The target was a LysM domain-containing protein from Clostridium, possibly a single domain of it.

Target sequence: MADERRYFKVLGKADNYQLVFPITPFPKFSASVDTITQKVYGIGEVDLGYNKNLIKCSVEGIFPHPNNGYDFILDDPHIPNFYVKQLQTWMDNQNDLMIEYYTKSERINALNCRIQSFECGEEDGTKNVQYSITFKEYKTIKLNNSSAIVDGMSVAKSYGSSSYFVGEGDTLISIATKLFGDSSKWSYLQNINNLSNPLSLELGQEIKLYK

Starting minibinder sequence: SEERREYRRRKREFKEEAAREMREFLSGDLEKMSAEELIRRLREIEQKHKELAKQLGVKFTNNPFEDVIYEEAEKNPRINKYRQQLLALFRQSQ

Here is the predicted structure of the unmutated complex.
């Protein structure tokens, strides 16, 4: 029997970070349709079509504290708070995600989604964190953008200015995520603005979006 | 089981050393370093600990370094502001 080990990961599309769960949950995918019907005198109910509802995926389980020494956990898991803070950040920002349930040889299921709900709590006496997450399918209708590369000039046109002015709490990562939908563009912004240190943005600083 | 206990001990040693080095890096004047210096220092930390993992006979992972960034962020607002940027610099990696 060649039953391969299963994994569950969440990929943040804008931050390009993959979070592999330390104990693989059993993901429950649900899909449904709403049928469109009409009653016709003398005939009865007639099917006129349907609307497909967005898919949801629910997972629940634990983030184990590393000191509990469970043998079935992935080697060297993160501390529970790492998982909690990452998931909270993605939910709070409504980041575009992809979840994947997979083996080394195949993707069993995947979903483009955002986090709809996240609940967690510490287990008494073990310091493990129990969680429950609902992911909801996310579809964007972009008439001209199924394969488009986002560049600084097109971002400036969409934003309405060639420059972005640093606001309270901004970093190059947050600016790249907000304007480009791609956190890796922080390095592009650093380069075209000749910034010596990416950790020292000042409030009101001008950041050019293209050169 | 004795082999697994010894492996866990060596793994703990690796993780403790990784955490110590990352805390020292984060305690510096990071805002006064150039991007080149930040990247070079982080690459040196990663490479040093890849070598340590080999010496200890344990699997290398970046998790201890990333956990320290999150731990320090809880007590240092400057680290918290740049949490994701620090992760990106560390993961821009090789």
């Amino acid at each position: 029997m060649a039953d391969e080990r299963r994994y569950f990961k969440v990929l943040g599309k804008a931050d390009n970070y993959q979070l592999v769960f330390p104990i693989t949950p059993f993901p429950k995918f649900s899909a449904s349709v709403d049928t469109i019907t009409q009653k016709v005198y003398g005939i009865g109910e007639v099917d006129l079509g349907y609307n497909k509802n967005l898919i949801k995926c629910s997972v629940e389980g634990i983030f184990p504290h590393p000191n509990n020494g469970y043998d079935f956990i992935l080697d060297d898991p993160h501390i529970p708070n790492f998982y909690v803070k990452q998931l909270q950040t993605w939910m709070d920002n409504q980041n575009d995600l992809m979840i994947e349930y997979y083996t080394k040889s195949e993707r069993i299921n995947a979903l483009n989604c955002r986090i709809q709900s996240f609940e967690c709590g510490e287990e008494d006496g073990t310091k493990n964190v129990q969680y429950s997450i609902t992911f909801k399918e996310y579809k964007t209708i972009k008439l001209n953008n199924s394969s488009a590369i986002v560049d600084g000039m097109s971002v400036a046109k969409s934003y309405g200015s060639s420059s972005y002015f640093v606001g309270e709490g901004d970093t190059l990562i947050s600016i790249a995520t907000k304007l480009f939908g791609d956190s890796s563009k922080w390095s592009y912004l650093q380069n075209i603005n000749n910034l010596s240190n990416p950790l020292s943005l000042e409030l009101g600083q001008e950041i050019k979006l293209y050169k | 089981s004795e082999e697994r206990r010894e492996y866990r001990r060596r793994k703990r040693e690796f993780k403790e050393e990784a955490a110590r080095e990352m805390r020292e890096f984060l305690s510096g004047d990071l805002e006064k370093m150039s991007a080149e210096e930040l990247i070079r220092r982080l690459r040196e930390i990663e490479q040093k600990h890849k070598e340590l993992a080999k010496q200890l006979g344990v699997k290398f992972t970046n998790n201890p370094f990333e956990d320290v960034i999150y731990e320090e962020a809880e007590k240092n607002p400057r680290i918290n502001k740049y949490r994701q940027q620090l992760l990106a610099l560390f993961r821009q990696s090789q």

All structures and binding effects described here were computed; none was measured.

The first candidate carried K15R and Y70W. In binder helix 1, K15 had formed a salt bridge with target D76; in helix 3, Y70 had rested against target F82 and K85 and hydrogen-bonded to Q86. Relative to the starting design, the predicted binding outcome was a loss. R15 bonded to target N67 instead, and W70 lay against target F82, K85 and Q86 without the hydrogen bond. The lost polar contacts, or a ring too bulky for the site, may have been responsible.

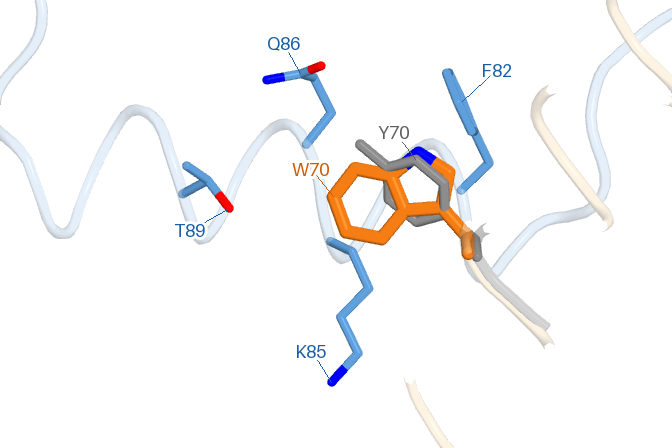
Binder Y70W beside target F82, K85, Q86 and T89, with the old side chain gray, the new one orange and target residues blue. Here and below, any dashes link polar atoms that lie close in one sampled model; the description keeps to bonds found in a majority of the models.

The second candidate combined P64Y and E71M in helix 3. P64 had made no steady target contact, while E71 had leaned on target I79. Predicted affinity turned out lower than for the starting design. Y64 only grazed target D76 and M71 kept the I79 contact, so the added hydrophobic surface apparently found little new to cover.

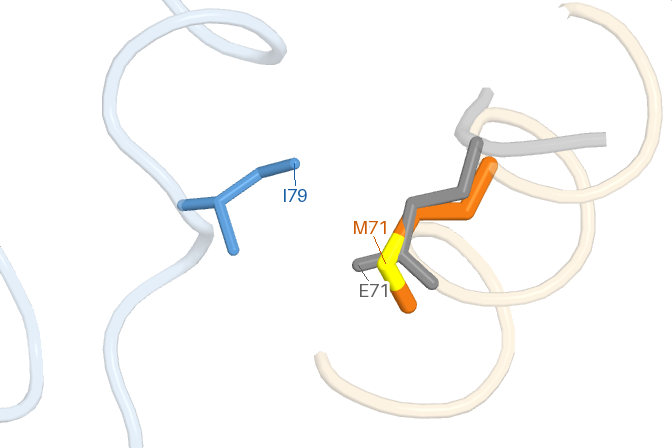
Binder E71M beside target I79.

Y7E in helix 1 was paired with D67L in helix 3. Y7 had lacked a steady partner, whereas D67 had nestled against target H78 and I79, hydrogen-bonding to the histidine and the I79 backbone. The modelled grip loosened sharply from that of the starting design. The binder could not be placed reliably, plausibly because leucine, though close to aspartate in size, cannot accept those hydrogen bonds.

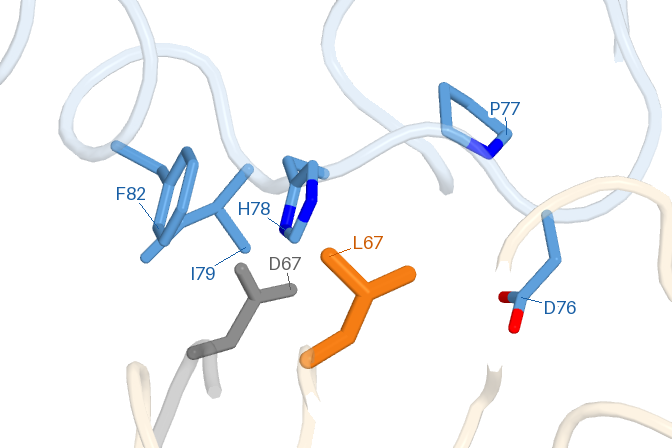
Binder D67L, superimposed on the earlier pose, with target D76, P77, H78, I79 and F82.

R83L and Q85E both altered helix 4. R83 had hydrogen-bonded to target T89; Q85 had bonded to the target I173 backbone and touched I173, W186, P198 and L199. Against the starting design, the computed outcome was a loss. L83 found no steady contact, and E85 added hydrogen bonds to target T171 and the L172 backbone but left W186 and P198. Partly burying a charge among hydrophobic residues may have cost more than those bonds returned.

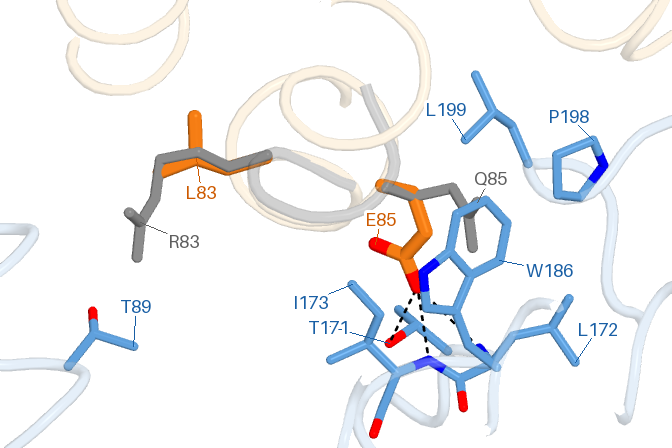
Binder Q85E and R83L with target residues including T89, T171, I173 and L199.

K15M and Y70A changed the lysine that had paired with target D76 and the tyrosine that had met target F82, K85 and Q86. Predicted affinity came out higher than for the starting design, making this the best design so far. M15 only brushed target D76, while A70 touched target F82 and bonded through its backbone to target N81. Together with the tryptophan result, this suggested that a small residue at position 70 let helix 3 settle better, although neither mutation was tested alone.

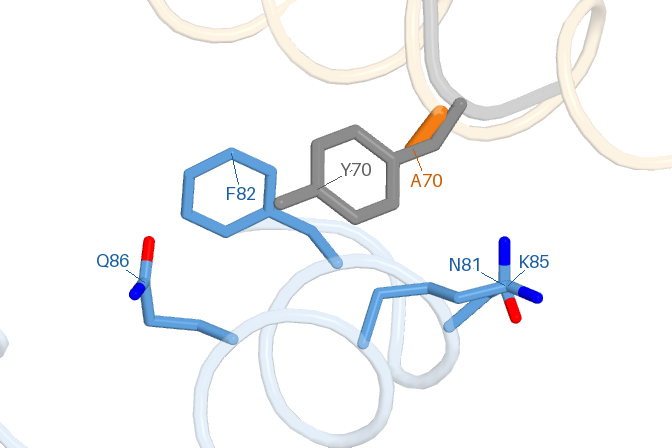
Binder Y70A with target N81, F82, K85 and Q86.

Onto that design came F60Y and D67F. Loop residue F60 had grazed target D76, and D67 had retained its bonds to target H78 and I79. The predicted grip loosened greatly. No dependable pose emerged; a phenyl ring at position 67 probably added bulk where a hydrogen-bond acceptor was needed.

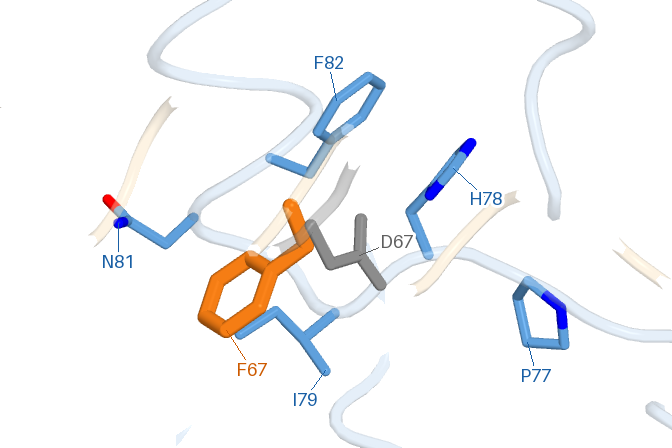
Binder D67F with target P77, H78, I79, N81 and F82.

The next candidate introduced R83Y and A88L in helix 4, where R83 had bonded to target T89 and A88 had touched target W186. Against the best design so far, the predicted outcome was a gain, and both mutations were carried forward. Y83 lay along target K85, Q86 and T89 and hydrogen-bonded to Q86, while L88 reached target I173 as well as W186. Either could have helped, the tyrosine by covering a helix face and the leucine by filling out a hydrophobic patch.

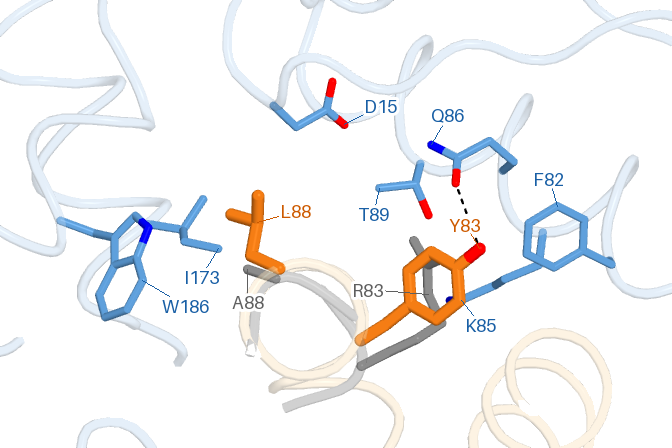
Binder R83Y and A88L with target residues including K85, Q86, T89, I173 and W186.

R8T and N62K replaced a helix 1 arginine that had formed a salt bridge with target D71 and a helix 3 asparagine with no steady contact. Computed affinity was far lower than for the best design so far. T8 had no lasting partner, and K62 lay against target H78, while binder N63 lost its bonds to target D76 and H78. The lysine may have displaced its neighbor, compounding the loss of the salt bridge.

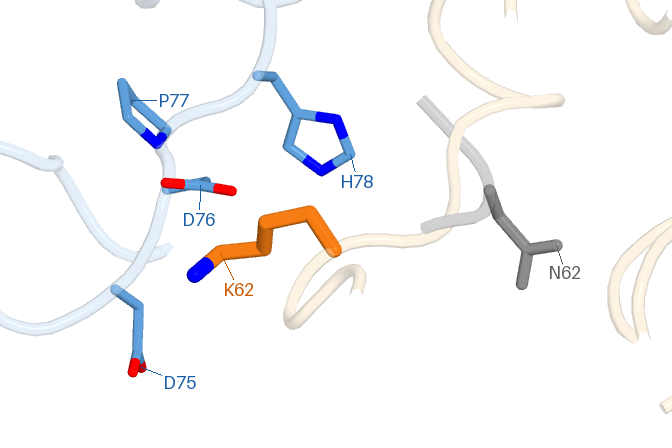
Binder N62K with target D75 to H78, the old binder superimposed on the new pose.

Y83S was combined with Q85M. Y83 had covered target K85, Q86 and T89, and binder Q85 had touched target I173, W186 and L199. The modelled grip was much looser than that of the best design so far. M85 kept those contacts and added target P198, but S83 only skimmed target K85, making the missing ring the likelier cause.

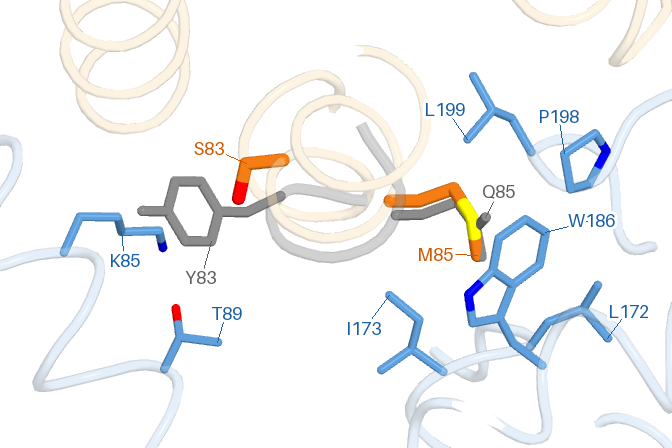
Binder Q85M and Y83S with target residues including K85, I173, W186, P198 and L199.

Y83R and Q85E changed the same two residues, which had faced the target helix around Q86 and the target patch around I173, respectively. Compared with the best design so far, the predicted outcome was a large loss. R83 made only glancing contact with target K85 and T89, and E85 held no steady contact. Arginine seemed a poor substitute for the ring, and a carboxylate again appeared ill suited to the patch.

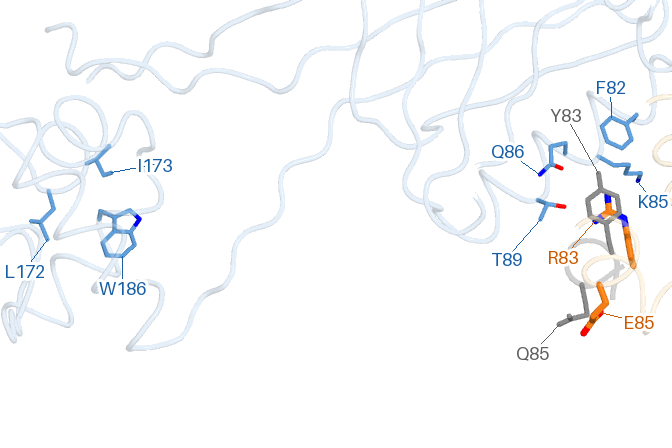
Binder Q85E and Y83R with target residues including K85, Q86, T89, I173 and W186.

Another candidate carried L30M and R78I. Loop residue L30 had touched target L199 and bonded through its backbone to target N197; R78 in helix 4 had made no steady contact. Predicted affinity was essentially unchanged, and the best design so far was retained. M30 kept the backbone bond but not the L199 contact, and I78 remained unengaged, suggesting that position 30 contributed mainly through its backbone.

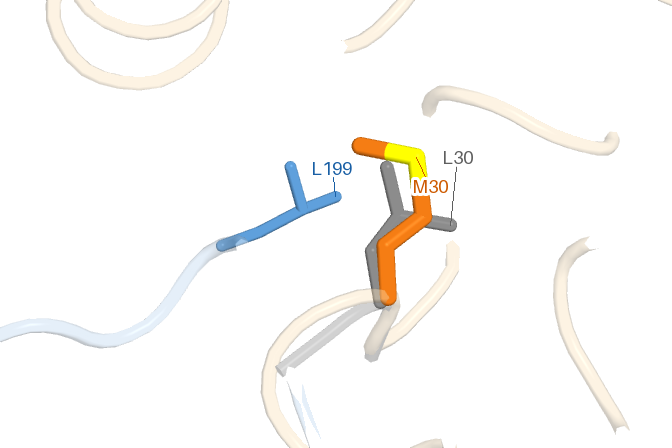
Binder L30M beside target L199.

E74A accompanied Y83Q. In helix 3, E74 had hydrogen-bonded to target N81, while Y83 had spanned target K85, Q86 and T89. The computed grip loosened markedly relative to the best design so far. A74 and Q83 merely brushed target N81 and K85, respectively. Glutamine can form hydrogen bonds but probably lacked the broad surface needed here, and shortening residue 74 may also have contributed.

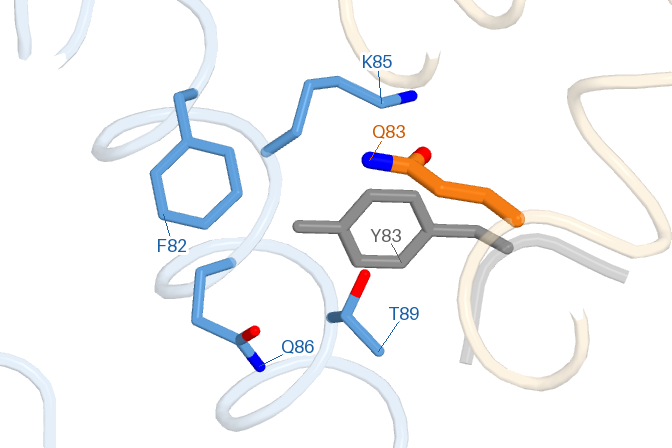
Binder Y83Q with target F82, K85, Q86 and T89.

R78K and Y83L replaced an arginine without a steady partner and the tyrosine that had bonded to target Q86. Against the best design so far, the modelled outcome was a large loss. Neither new residue engaged the target consistently. Since R78K was conservative, hydrophobicity alone seemed insufficient at position 83.

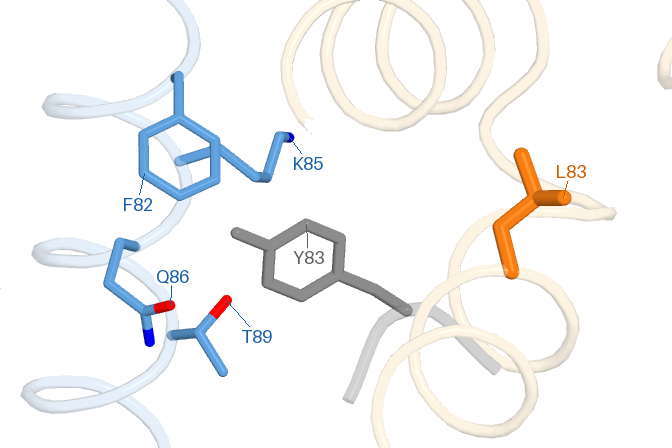
Binder Y83L with target F82, K85, Q86 and T89.

Y83L was also tried with N63S. In helix 3, N63 had hydrogen-bonded to target H78 and the D76 backbone, while Y83 had lain across target K85, Q86 and T89. Predicted affinity fell far below that of the best design so far. The pose was too uncertain to assign contacts, perhaps because two anchoring points had been weakened together.

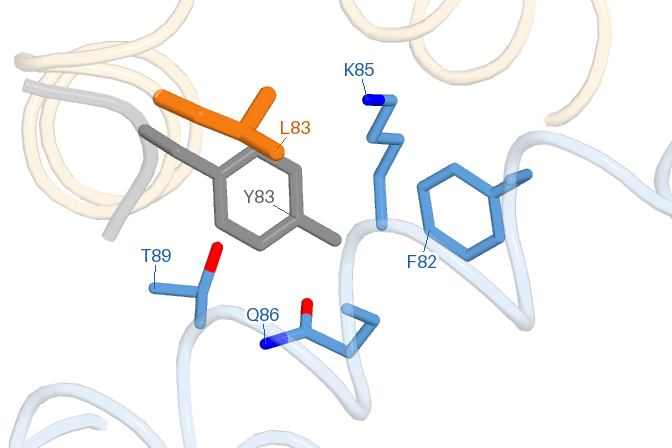
Binder Y83L beside target F82, K85, Q86 and T89.

K59Q came with D67V. Loop residue K59 had grazed target D75 and D76, and D67 had bonded to target H78 and the I79 backbone. The predicted grip loosened greatly compared with the best design so far. Q59 had no steady contact, and V67 still sat against target H78 and I79 but without hydrogen bonds, implying that filling this space was not enough.

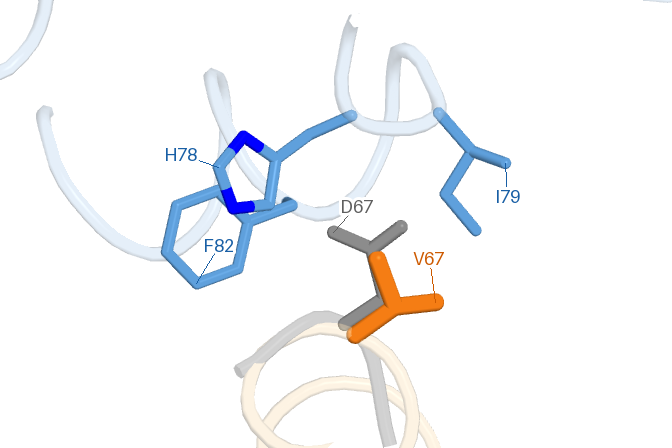
Binder D67V with target H78, I79 and F82.

Y82I and R91T both lay in helix 4. Y82 had touched target T171 and L199 and bonded to the L199 and L201 backbones; R91 had rested on and hydrogen-bonded to target Y17. Against the best design so far, the computed outcome was a gain, and both mutations were kept. I82 touched only target L199, and T91 scarcely reached target Y17. A compact aliphatic residue may have suited L199, but contacts were only lost and did not explain the improvement.

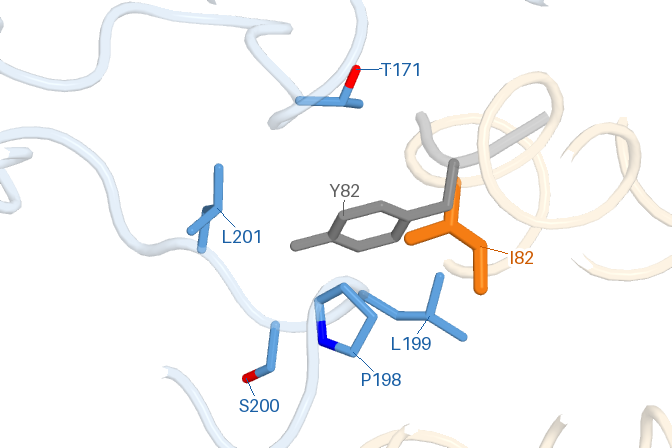
Binder Y82I with target T171 and P198 to L201.

K59L and D67W were made in that design, where K59 had brushed target L74 and D67 had remained bonded to target H78 and I79. Predicted affinity turned out far lower. The binder had no reliable placement, consistent with a bulky indole being unable to stand in for the carboxylate.

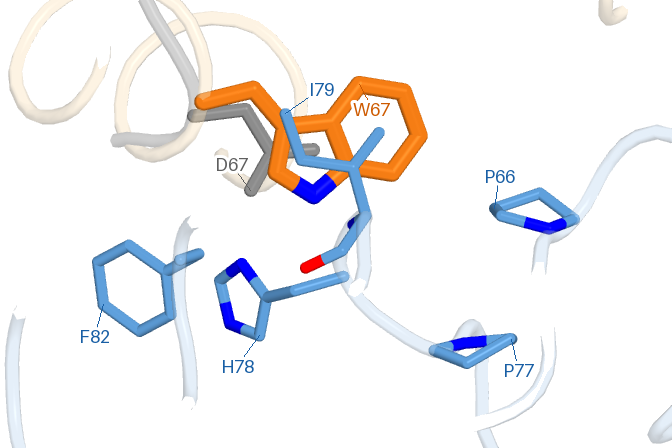
Binder D67W, superimposed on the earlier pose, with target P66, P77, H78, I79 and F82.

N63T was paired with Q92R. N63 had bonded to target D76 and H78, and Q92 in helix 4 had lightly touched target W186. The modelled grip loosened sharply relative to the best design so far. The binder shifted: T63 had no steady contact, R92 skimmed target G69, Y70 and D71, and binder L30 and E31 lost their backbone bonds to target N197. Threonine may have been too short to replace asparagine, though the arginine could also have driven the shift.

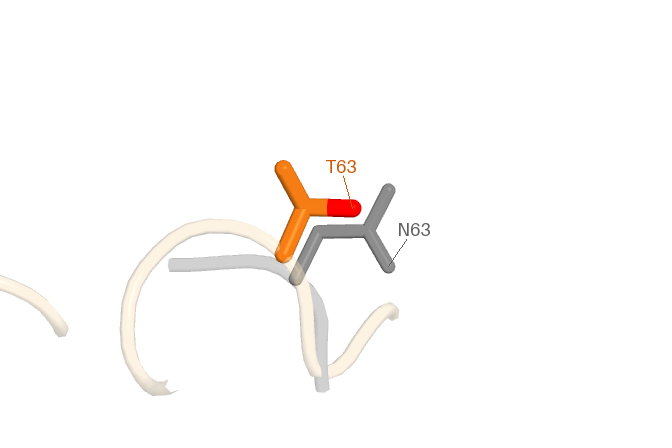
Binder N63T, the old binder superimposed on the new pose, with no target residue near enough to draw.

The best design overall carried K15M, Y70A, Y82I, R83Y, A88L and R91T. It was predicted to bind far better than the starting design, with a confidently modelled interface.

Final sequence: SEERREYRRRKREFMEEAAREMREFLSGDLEKMSAEELIRRLREIEQKHKELAKQLGVKFTNNPFEDVIAEEAEKNPRINKIYQQLLLLFTQSQ

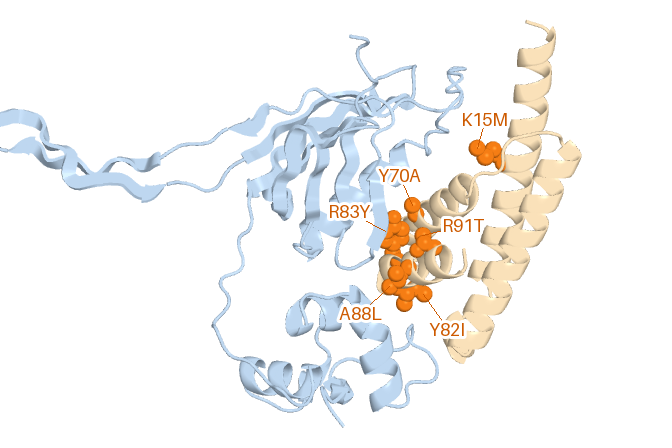
The final complex, with the target pale blue, the binder pale orange and side chains that differ from the start as orange spheres.

The predictions favored a binder that engaged three parts of the target, although mutations always came in pairs and individual roles remained inferences. At the target loop from D76 to I79, they favored short hydrogen-bonding side chains, namely binder N63 and D67. Along the target helix from N81 to T89, they favored a small residue at binder position 70 and tyrosine at 83, which offered both a flat ring and a hydroxyl. Around target I173, W186 and L199, they favored aliphatic residues at binder positions 82 and 88, alongside the unchanged L89 and neutral Q85. Nearby, the backbone of binder residues 30, 31, 33 and 35 held target S196 and N197.

The predictions disfavored candidates with a hydrophobic residue at binder position 67, serine or threonine at 63, lysine at 62, tryptophan at 70, glutamate at 85, or any tested replacement for Y83.